# Fitting a helical minibinder to an XRE family regulator

The site on this target, an XRE family transcriptional regulator from Caballeronia, posed a mixed chemical problem. Its apolar side chains lay among charged residues and loop backbone, so a binder had to cover greasy surface without leaving polar groups unpaired.

Target sequence: MLSGCHAGGYSVMVTSTVHRAFEPGKLCHPGRLLSEFVLPQLGLSVSQAARDLGVSRQTLHRIFDESAAVTPVMAMRLEALCGIPAMFWLRLQCAHDLGDARTSLTDVLPLIPKYRLSRMAMRQLRAIDGH

Starting binder, 77 residues: SNAERIEELYDQFTDLVYGWSDLSNRRRRLNELAAGRGEPPVKPSTKEQLARAEIFQKMVSVLQQIAALEKEMEAEQ

Co-folded model of the target and the binder:
Amino acid sequence: MLSGCHAGGYSVMVTSTVHRAFEPGKLCHPGRLLSEFVLPQLGLSVSQAARDLGVSRQTLHRIFDESAAVTPVMAMRLEALCGIPAMFWLRLQCAHDLGDARTSLTDVLPLIPKYRLSRMAMRQLRAIDGH
Amino acid sequence: SNAERIEELYDQFTDLVYGWSDLSNRRRRLNELAAGRGEPPVKPSTKEQLARAEIFQKMVSVLQQIAALEKEMEAEQ
């Protein structure tokens, strides 16, 4: 259920809703946003950022060179550090990863059979999405 | 309302991240092709550097506006 559990808050459901879809394969890995934008704008060295985030320098370098993902825990640490929401970091990571997955699965996906969900189940799923 | 304005500002931030990603991905592709030829990374043009800097300045401005609205909402409670 996408309605959330918040009954009277103005911010939780509205501020977590991003209107524009994150299109797979068009967005950079979040490690590049961190290394090229966030850290320079804050004036933080890699060493200071690692200390402030509570992680090793090695962990940050793996994120910068895209060999490690921004995890939910790291996304929350980044939100605390710079104010960019954890969900934004995770959506960026997801969109990047889907682009990579699409490329790696080019020869596999056409071989996967398509089965149809029932028309009634699909209507129910669409109603939950808030149409 | 401030919440609606914040949501609009995050949409703007997302658009800016798309613009930066396009520049960054093109830069990466050029450098990968150069590396495949055994050549050094391609130097960005002045025009490219200015475009990137402009996007980053707008990203900072949007984030600052969000922070100001969030502070305003907390002060009103």

All structures were computed, and each verdict reflects a predicted interface score, not a measured affinity. Two binder helices faced the site, and each candidate was made from the current lead, initially the starting design. All mutations were in the binder; target residues are identified as such.

## Candidate 1

Trp20→Phe + Arg28→Lys was superior by the score and became the current lead. Phe20 gave up the indole's hydrogen bond to target Glu36 but still lay against target Cys28, Arg32, Leu33 and Glu36. Lys28 preserved the salt bridge to target Glu66. Binder Asp11 and Asn25 gained hydrogen bonds, which may have helped, though neither mutation was tested alone.

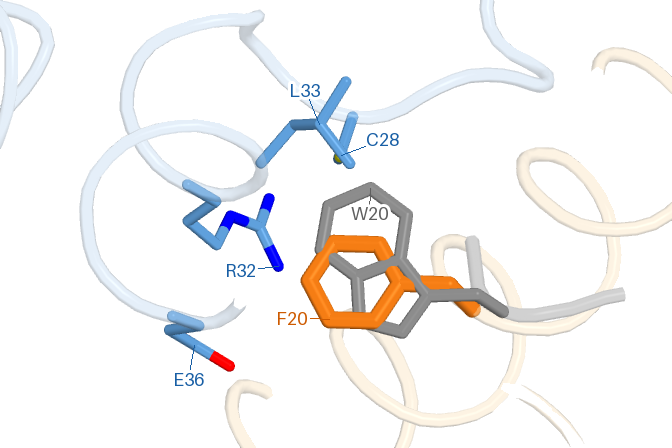
Trp20→Phe, old side chain gray and new orange, with target Cys28, Arg32, Leu33 and Glu36 in blue. Only one of the repeated predictions is pictured each time, with dashes for its possible hydrogen bonds; the text follows the consensus of the predictions, so the two can differ.

## Candidate 2

Glu7→Gln + Phe13→His + Phe56→Tyr was far inferior by the score. Phe13 had touched target Ile84 and Phe88; the more polar histidine kept only Phe88. Gln7 lost marginal contacts, while Tyr56 added a hydrogen bond to the target's Glu36 backbone. The binder shifted, separating its Asp11 and Thr14 from target Arg20.

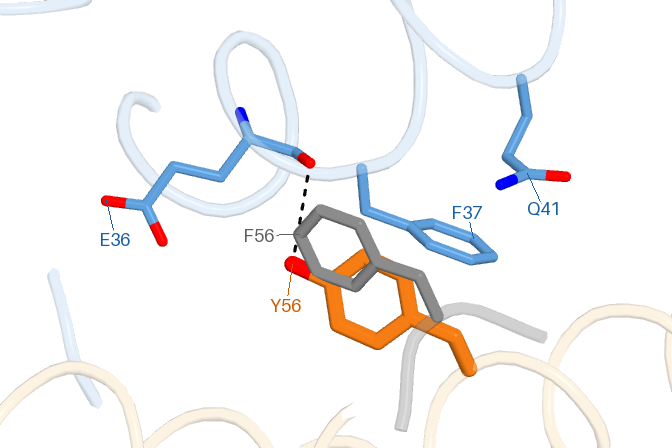
Phe56→Tyr beside target Glu36, Phe37 and Gln41.

## Candidate 3

By the score, Arg52→Lys + Met59→Phe + Val60→Leu was inferior. Lys52 still paired with target Glu36, and Phe59 added target Leu33, but Leu60 left target Phe37. Binder Ser24 and Asn25 lost hydrogen bonds to target Arg32. Extra bulk on the second helix may have disturbed the fit.

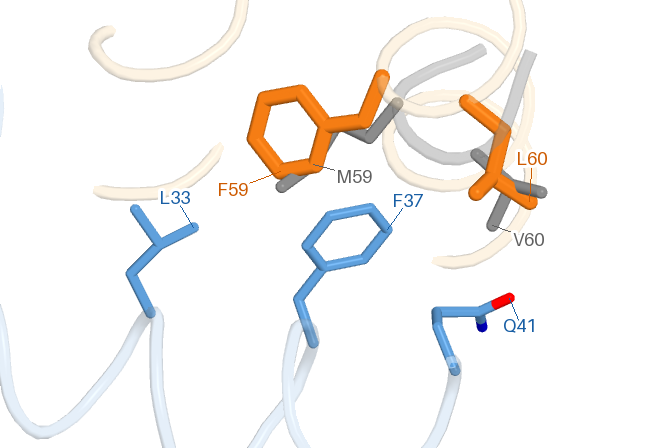
Val60→Leu and Met59→Phe with target Leu33, Phe37 and Gln41.

## Candidate 4

Phe13→Asp + Phe20→Arg proved far inferior, and the binder could not be placed reliably. The two rings had covered target Ile84, Phe88, Cys28 and Leu33, a largely apolar surface that probably suited charged replacements poorly.

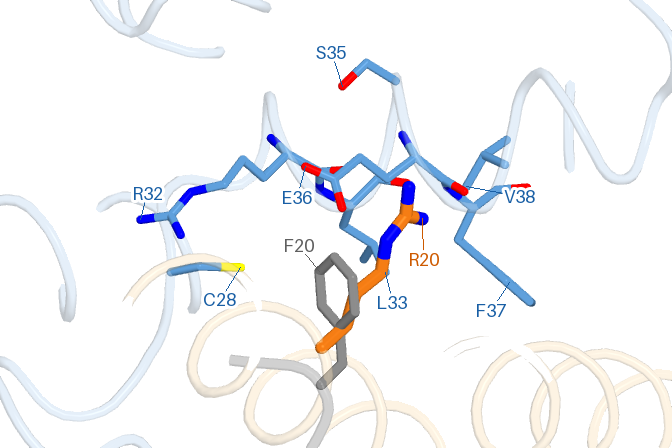
Phe20→Arg laid onto the earlier pose, near target Cys28, Arg32, Leu33 and Glu36.

## Candidate 5

The score rated Thr14→Asp + Ser21→Ile + Val60→Lys far inferior. Thr14 had rested on target Arg20 and Phe22, whereas Asp14 only grazed the surface, as did Lys60. Lacking a hydroxyl, Ile21 lost the hydrogen bond to the target's Cys28 backbone. The binder moved, and any of the three mutations could have been responsible.

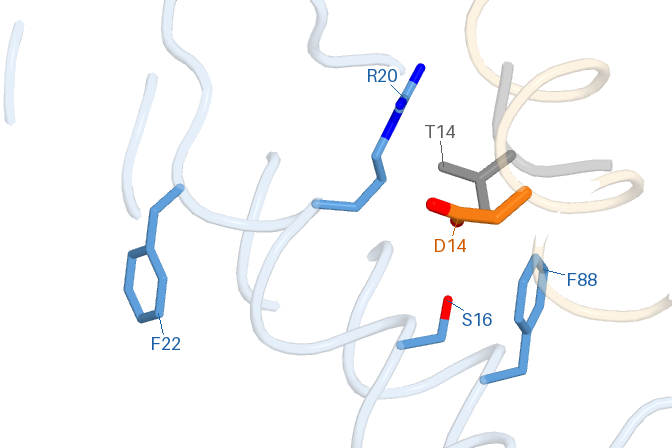
Thr14→Asp among target Ser16, Arg20, Phe22 and Phe88.

## Candidate 6

Thr14→Asp + Phe20→Leu was far inferior to the current lead and gave no trustworthy binding geometry. A carboxylate beside target Phe22 was a plausible liability, but so was removing the ring that had covered target Cys28 and Leu33.

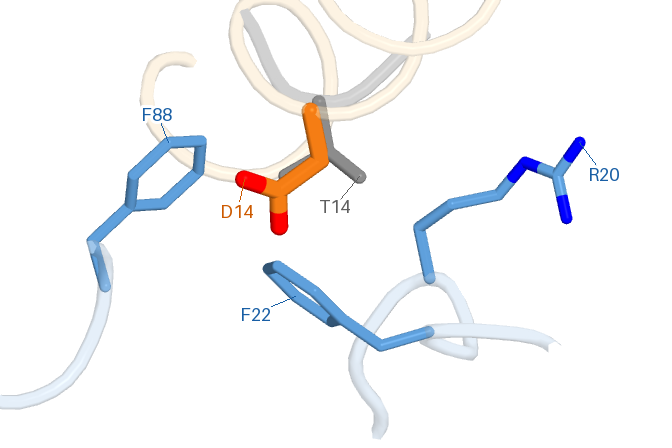
Thr14→Asp laid onto the earlier pose, with target Arg20, Phe22 and Phe88.

## Candidate 7

Tyr10→Trp + Ser24→Ile + Val60→Ala scored as superior, and all three were carried forward. The larger ring at position 10 extended from target Pro85 to Ile84. Ile24 exchanged hydrogen bonding with target Arg32 for packing against that residue and target Cys28. Ala60 kept target Phe37 while releasing Gln41. Better apolar coverage may explain the gain, which belonged to the set as a whole.

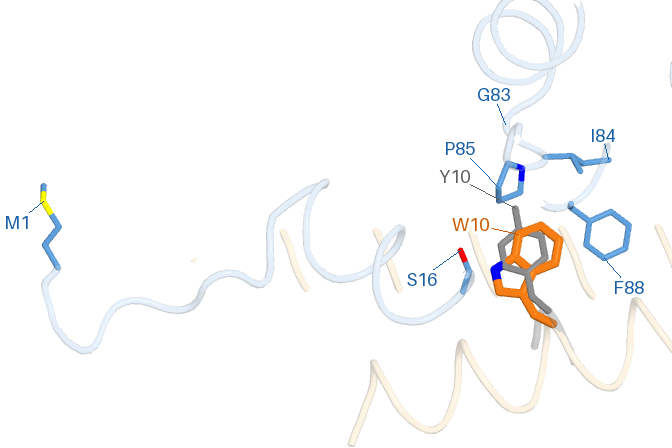
Tyr10→Trp near target Gly83, Ile84, Pro85 and Phe88.

## Candidate 8

Against the new lead, Glu7→Asn + Asp11→Gln + Ser21→Glu was far inferior. Position 7 remained unengaged, and Gln11 lost a backbone hydrogen bond to target Arg20. Glu21 retained serine's contacts, but the binder shifted, losing its Thr14 packing and the salt bridge from its Asp15 to target Arg20. Accommodating the longer, charged glutamate may have displaced the helix.

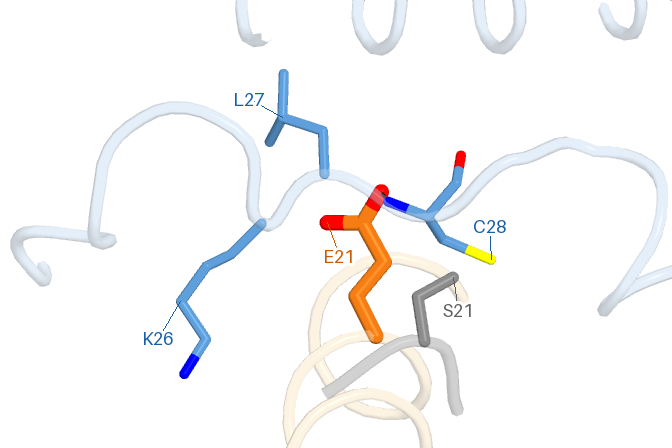
Ser21→Glu with target Lys26, Leu27 and Cys28, the old binder laid onto the new pose.

## Candidate 9

Gln49→Arg + Leu50→Arg + Ser61→Ala was about level by the score and was not adopted. None of these second-helix positions engaged the target consistently before or after, which probably explains their tolerance.

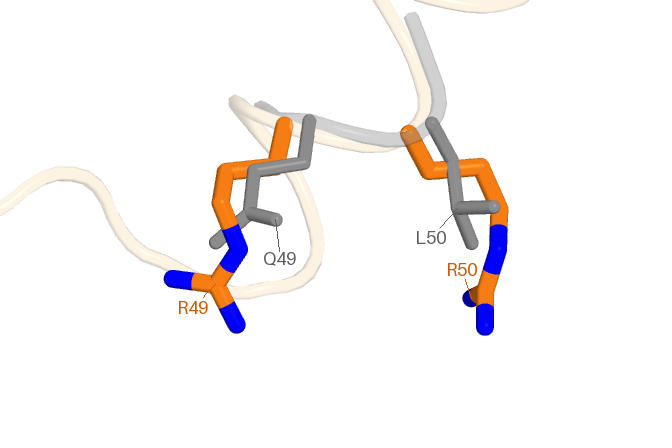
Gln49→Arg and Leu50→Arg, with no target residue near enough to draw.

## Candidate 10

Phe13→Ile + Phe56→Tyr came out far inferior. In the current lead, Phe13 spanned target Phe37, Ile84 and Phe88; isoleucine reached only Phe88. The binder shifted, and its Ala60 and Leu63 lost apolar contacts. Tyr56 again bonded to the target's Glu36 backbone, but having appeared only alongside position 13 mutations, it could not be judged separately.

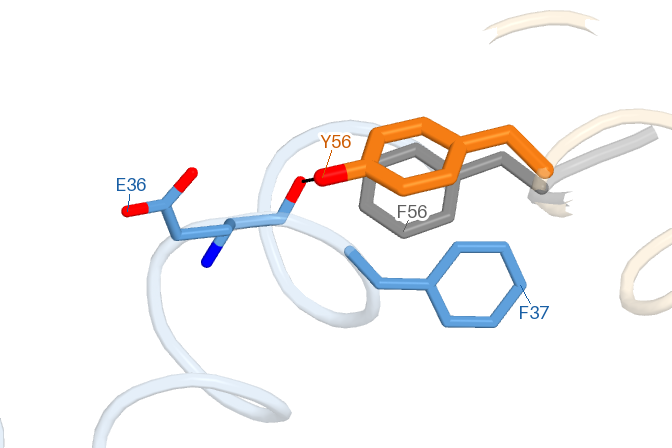
Phe56→Tyr against target Glu36 and Phe37.

## Candidate 11

With Tyr18→His + Arg52→His + Ala60→Glu, the design was inferior by the score. His18 kept the hydrogen bond to the target's Glu23 backbone but traded target Lys26 for Phe22. His52, probably mostly neutral, lost the salt bridge to target Glu36, and Glu60 touched target Gln41 instead of Phe37. Each change could have contributed.

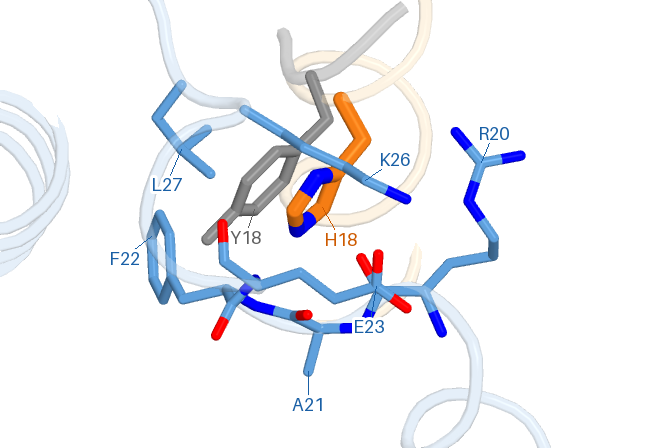
Tyr18→His with target Phe22, Glu23, Lys26 and Leu27, the old binder laid onto the new pose.

## Candidate 12

Phe13→Leu + Tyr18→His ranked as inferior. Leu13 held target Phe88 but lost Phe37 and Ile84, suggesting that hydrophobicity without the ring's reach was insufficient. His18 this time made no hydrogen bond to target Glu23. New contacts with target Leu33 and Lys26 evidently did not compensate.

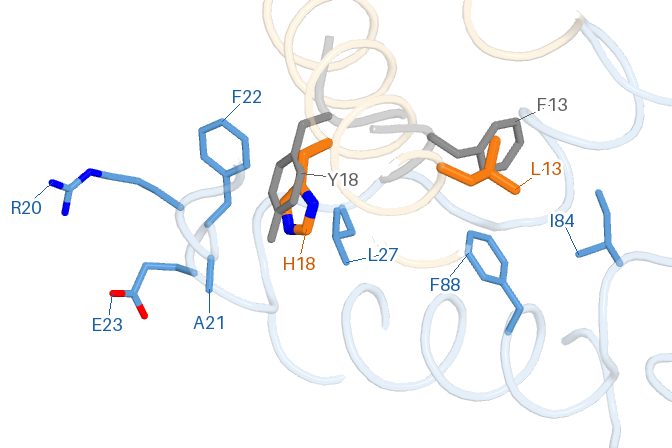
Tyr18→His and Phe13→Leu with target Phe22, Glu23, Leu27, Ile84 and Phe88.

## Candidate 13

Ala3→Gln + Ile6→Trp + Trp10→Ser was inferior by the score. The small, polar Ser10 no longer covered target Ile84 and Pro85, the likeliest cause, and binder Phe13 and Ala60 lost target Phe37. Positions 3 and 6 still made no lasting contact, so a tryptophan one turn earlier was no substitute.

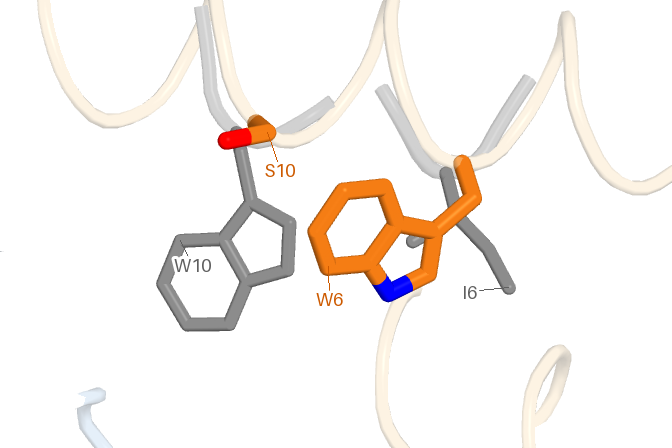
Trp10→Ser and Ile6→Trp, the old binder laid onto the new pose, with no target residue near enough to draw.

## Candidate 14

Ile24→Leu + Met59→Ala left the score essentially unchanged, and the current lead stood. Leu24 still met target Cys28 and Arg32, and even alanine at 59 reached target Phe37. Binder Lys28 lost its salt bridge to target Glu66 but also escaped the like charge of target Arg32, effects that may have cancelled.

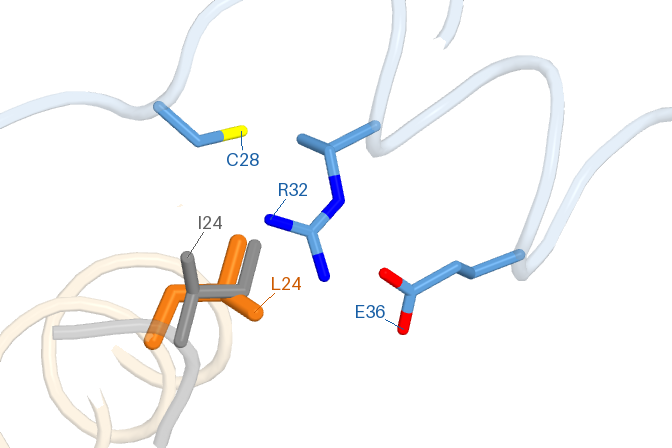
Ile24→Leu beside target Cys28, Arg32 and Glu36.

## Candidate 15

The score marked Tyr18→Met + Ala60→Leu as inferior. Tyr18 had lain along target Glu23, Lys26 and Leu27 and bonded to the loop backbone; methionine retained only the Leu27 contact. Leu60 merely brushed target Phe37 and Gln41, and the binder moved. Both a looser hold on the loop and bulk at 60 were plausible causes.

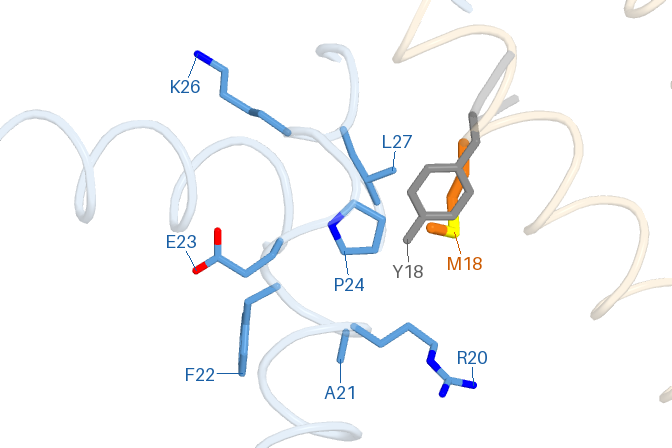
Tyr18→Met along the target loop, including Glu23, Lys26 and Leu27.

## Candidate 16

Asp11→Asn + Met73→Thr was comparable to the current lead and was not kept. Asn11 only skimmed target His19 and Arg20, losing its backbone hydrogen bond, while binder Tyr18 gained one to target Ala21, perhaps in compensation. Position 73 stayed out of the interface.

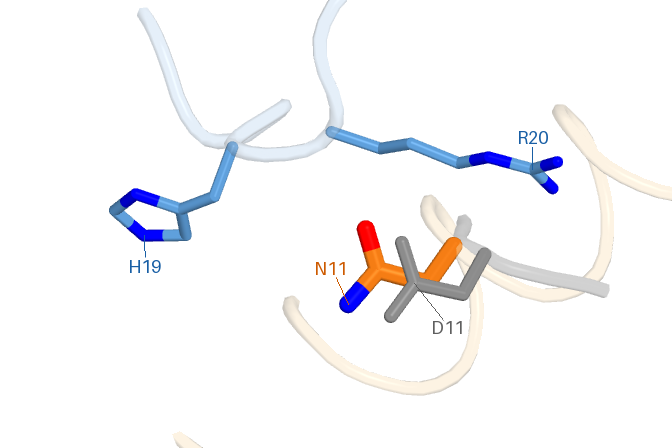
Asp11→Asn near target His19 and Arg20.

## Candidate 17

Trp10→Met + Ile24→Leu roughly tied with the current lead, which was retained. Although the binder shifted, Leu24 preserved isoleucine's contacts, and Met10 found target Phe88 in place of Ile84 and Pro85. A flexible apolar chain apparently could serve another part of the same patch.

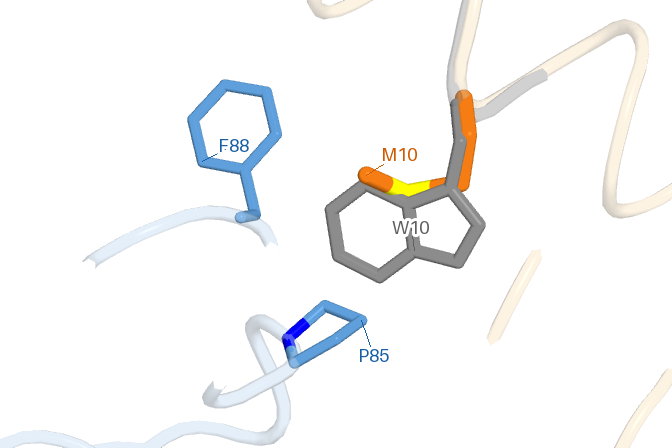
Trp10→Met with target Pro85 and Phe88, the old binder laid onto the new pose.

## The resulting design and what the target favored

Candidate 7 was the best overall, far superior to the start by the score and with a confidently predicted interface. It carried Tyr10→Trp + Trp20→Phe + Ser24→Ile + Arg28→Lys + Val60→Ala.

Final sequence: SNAERIEELWDQFTDLVYGFSDLINRRKRLNELAAGRGEPPVKPSTKEQLARAEIFQKMASVLQQIAALEKEMEAEQ

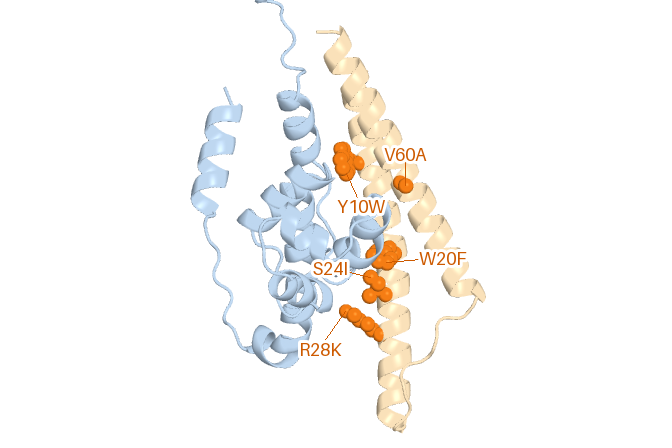
The final complex, target pale blue and binder pale orange, with side chains that differ from the start as orange spheres.

The predictions favored an apolar face on the binder's first helix: Phe13 across target Phe37, Ile84 and Phe88, Val17 against target Phe88 and Leu92, and tryptophan or methionine at 10. Further along, Phe20 and either isoleucine or leucine at 24 covered target Cys28 and Arg32. On the second helix, Phe56, Met59, Ala60 and Leu63 gathered around target Phe37, with alanine tolerated at 59.

The favored polar contacts bordered this core. Binder Tyr18 and Ser21 bonded to the target's loop backbone, Thr14 rested on the same loop, and Asp15 and Arg52 paired with target Arg20 and Glu36, respectively.

The predictions disfavored designs that replaced binder Phe13 or Tyr18, put charge at 14, 20 or 60, enlarged 21 or 60, or placed serine at 10. Because the mutations came in groups, these positional preferences remain inferences about predicted binding.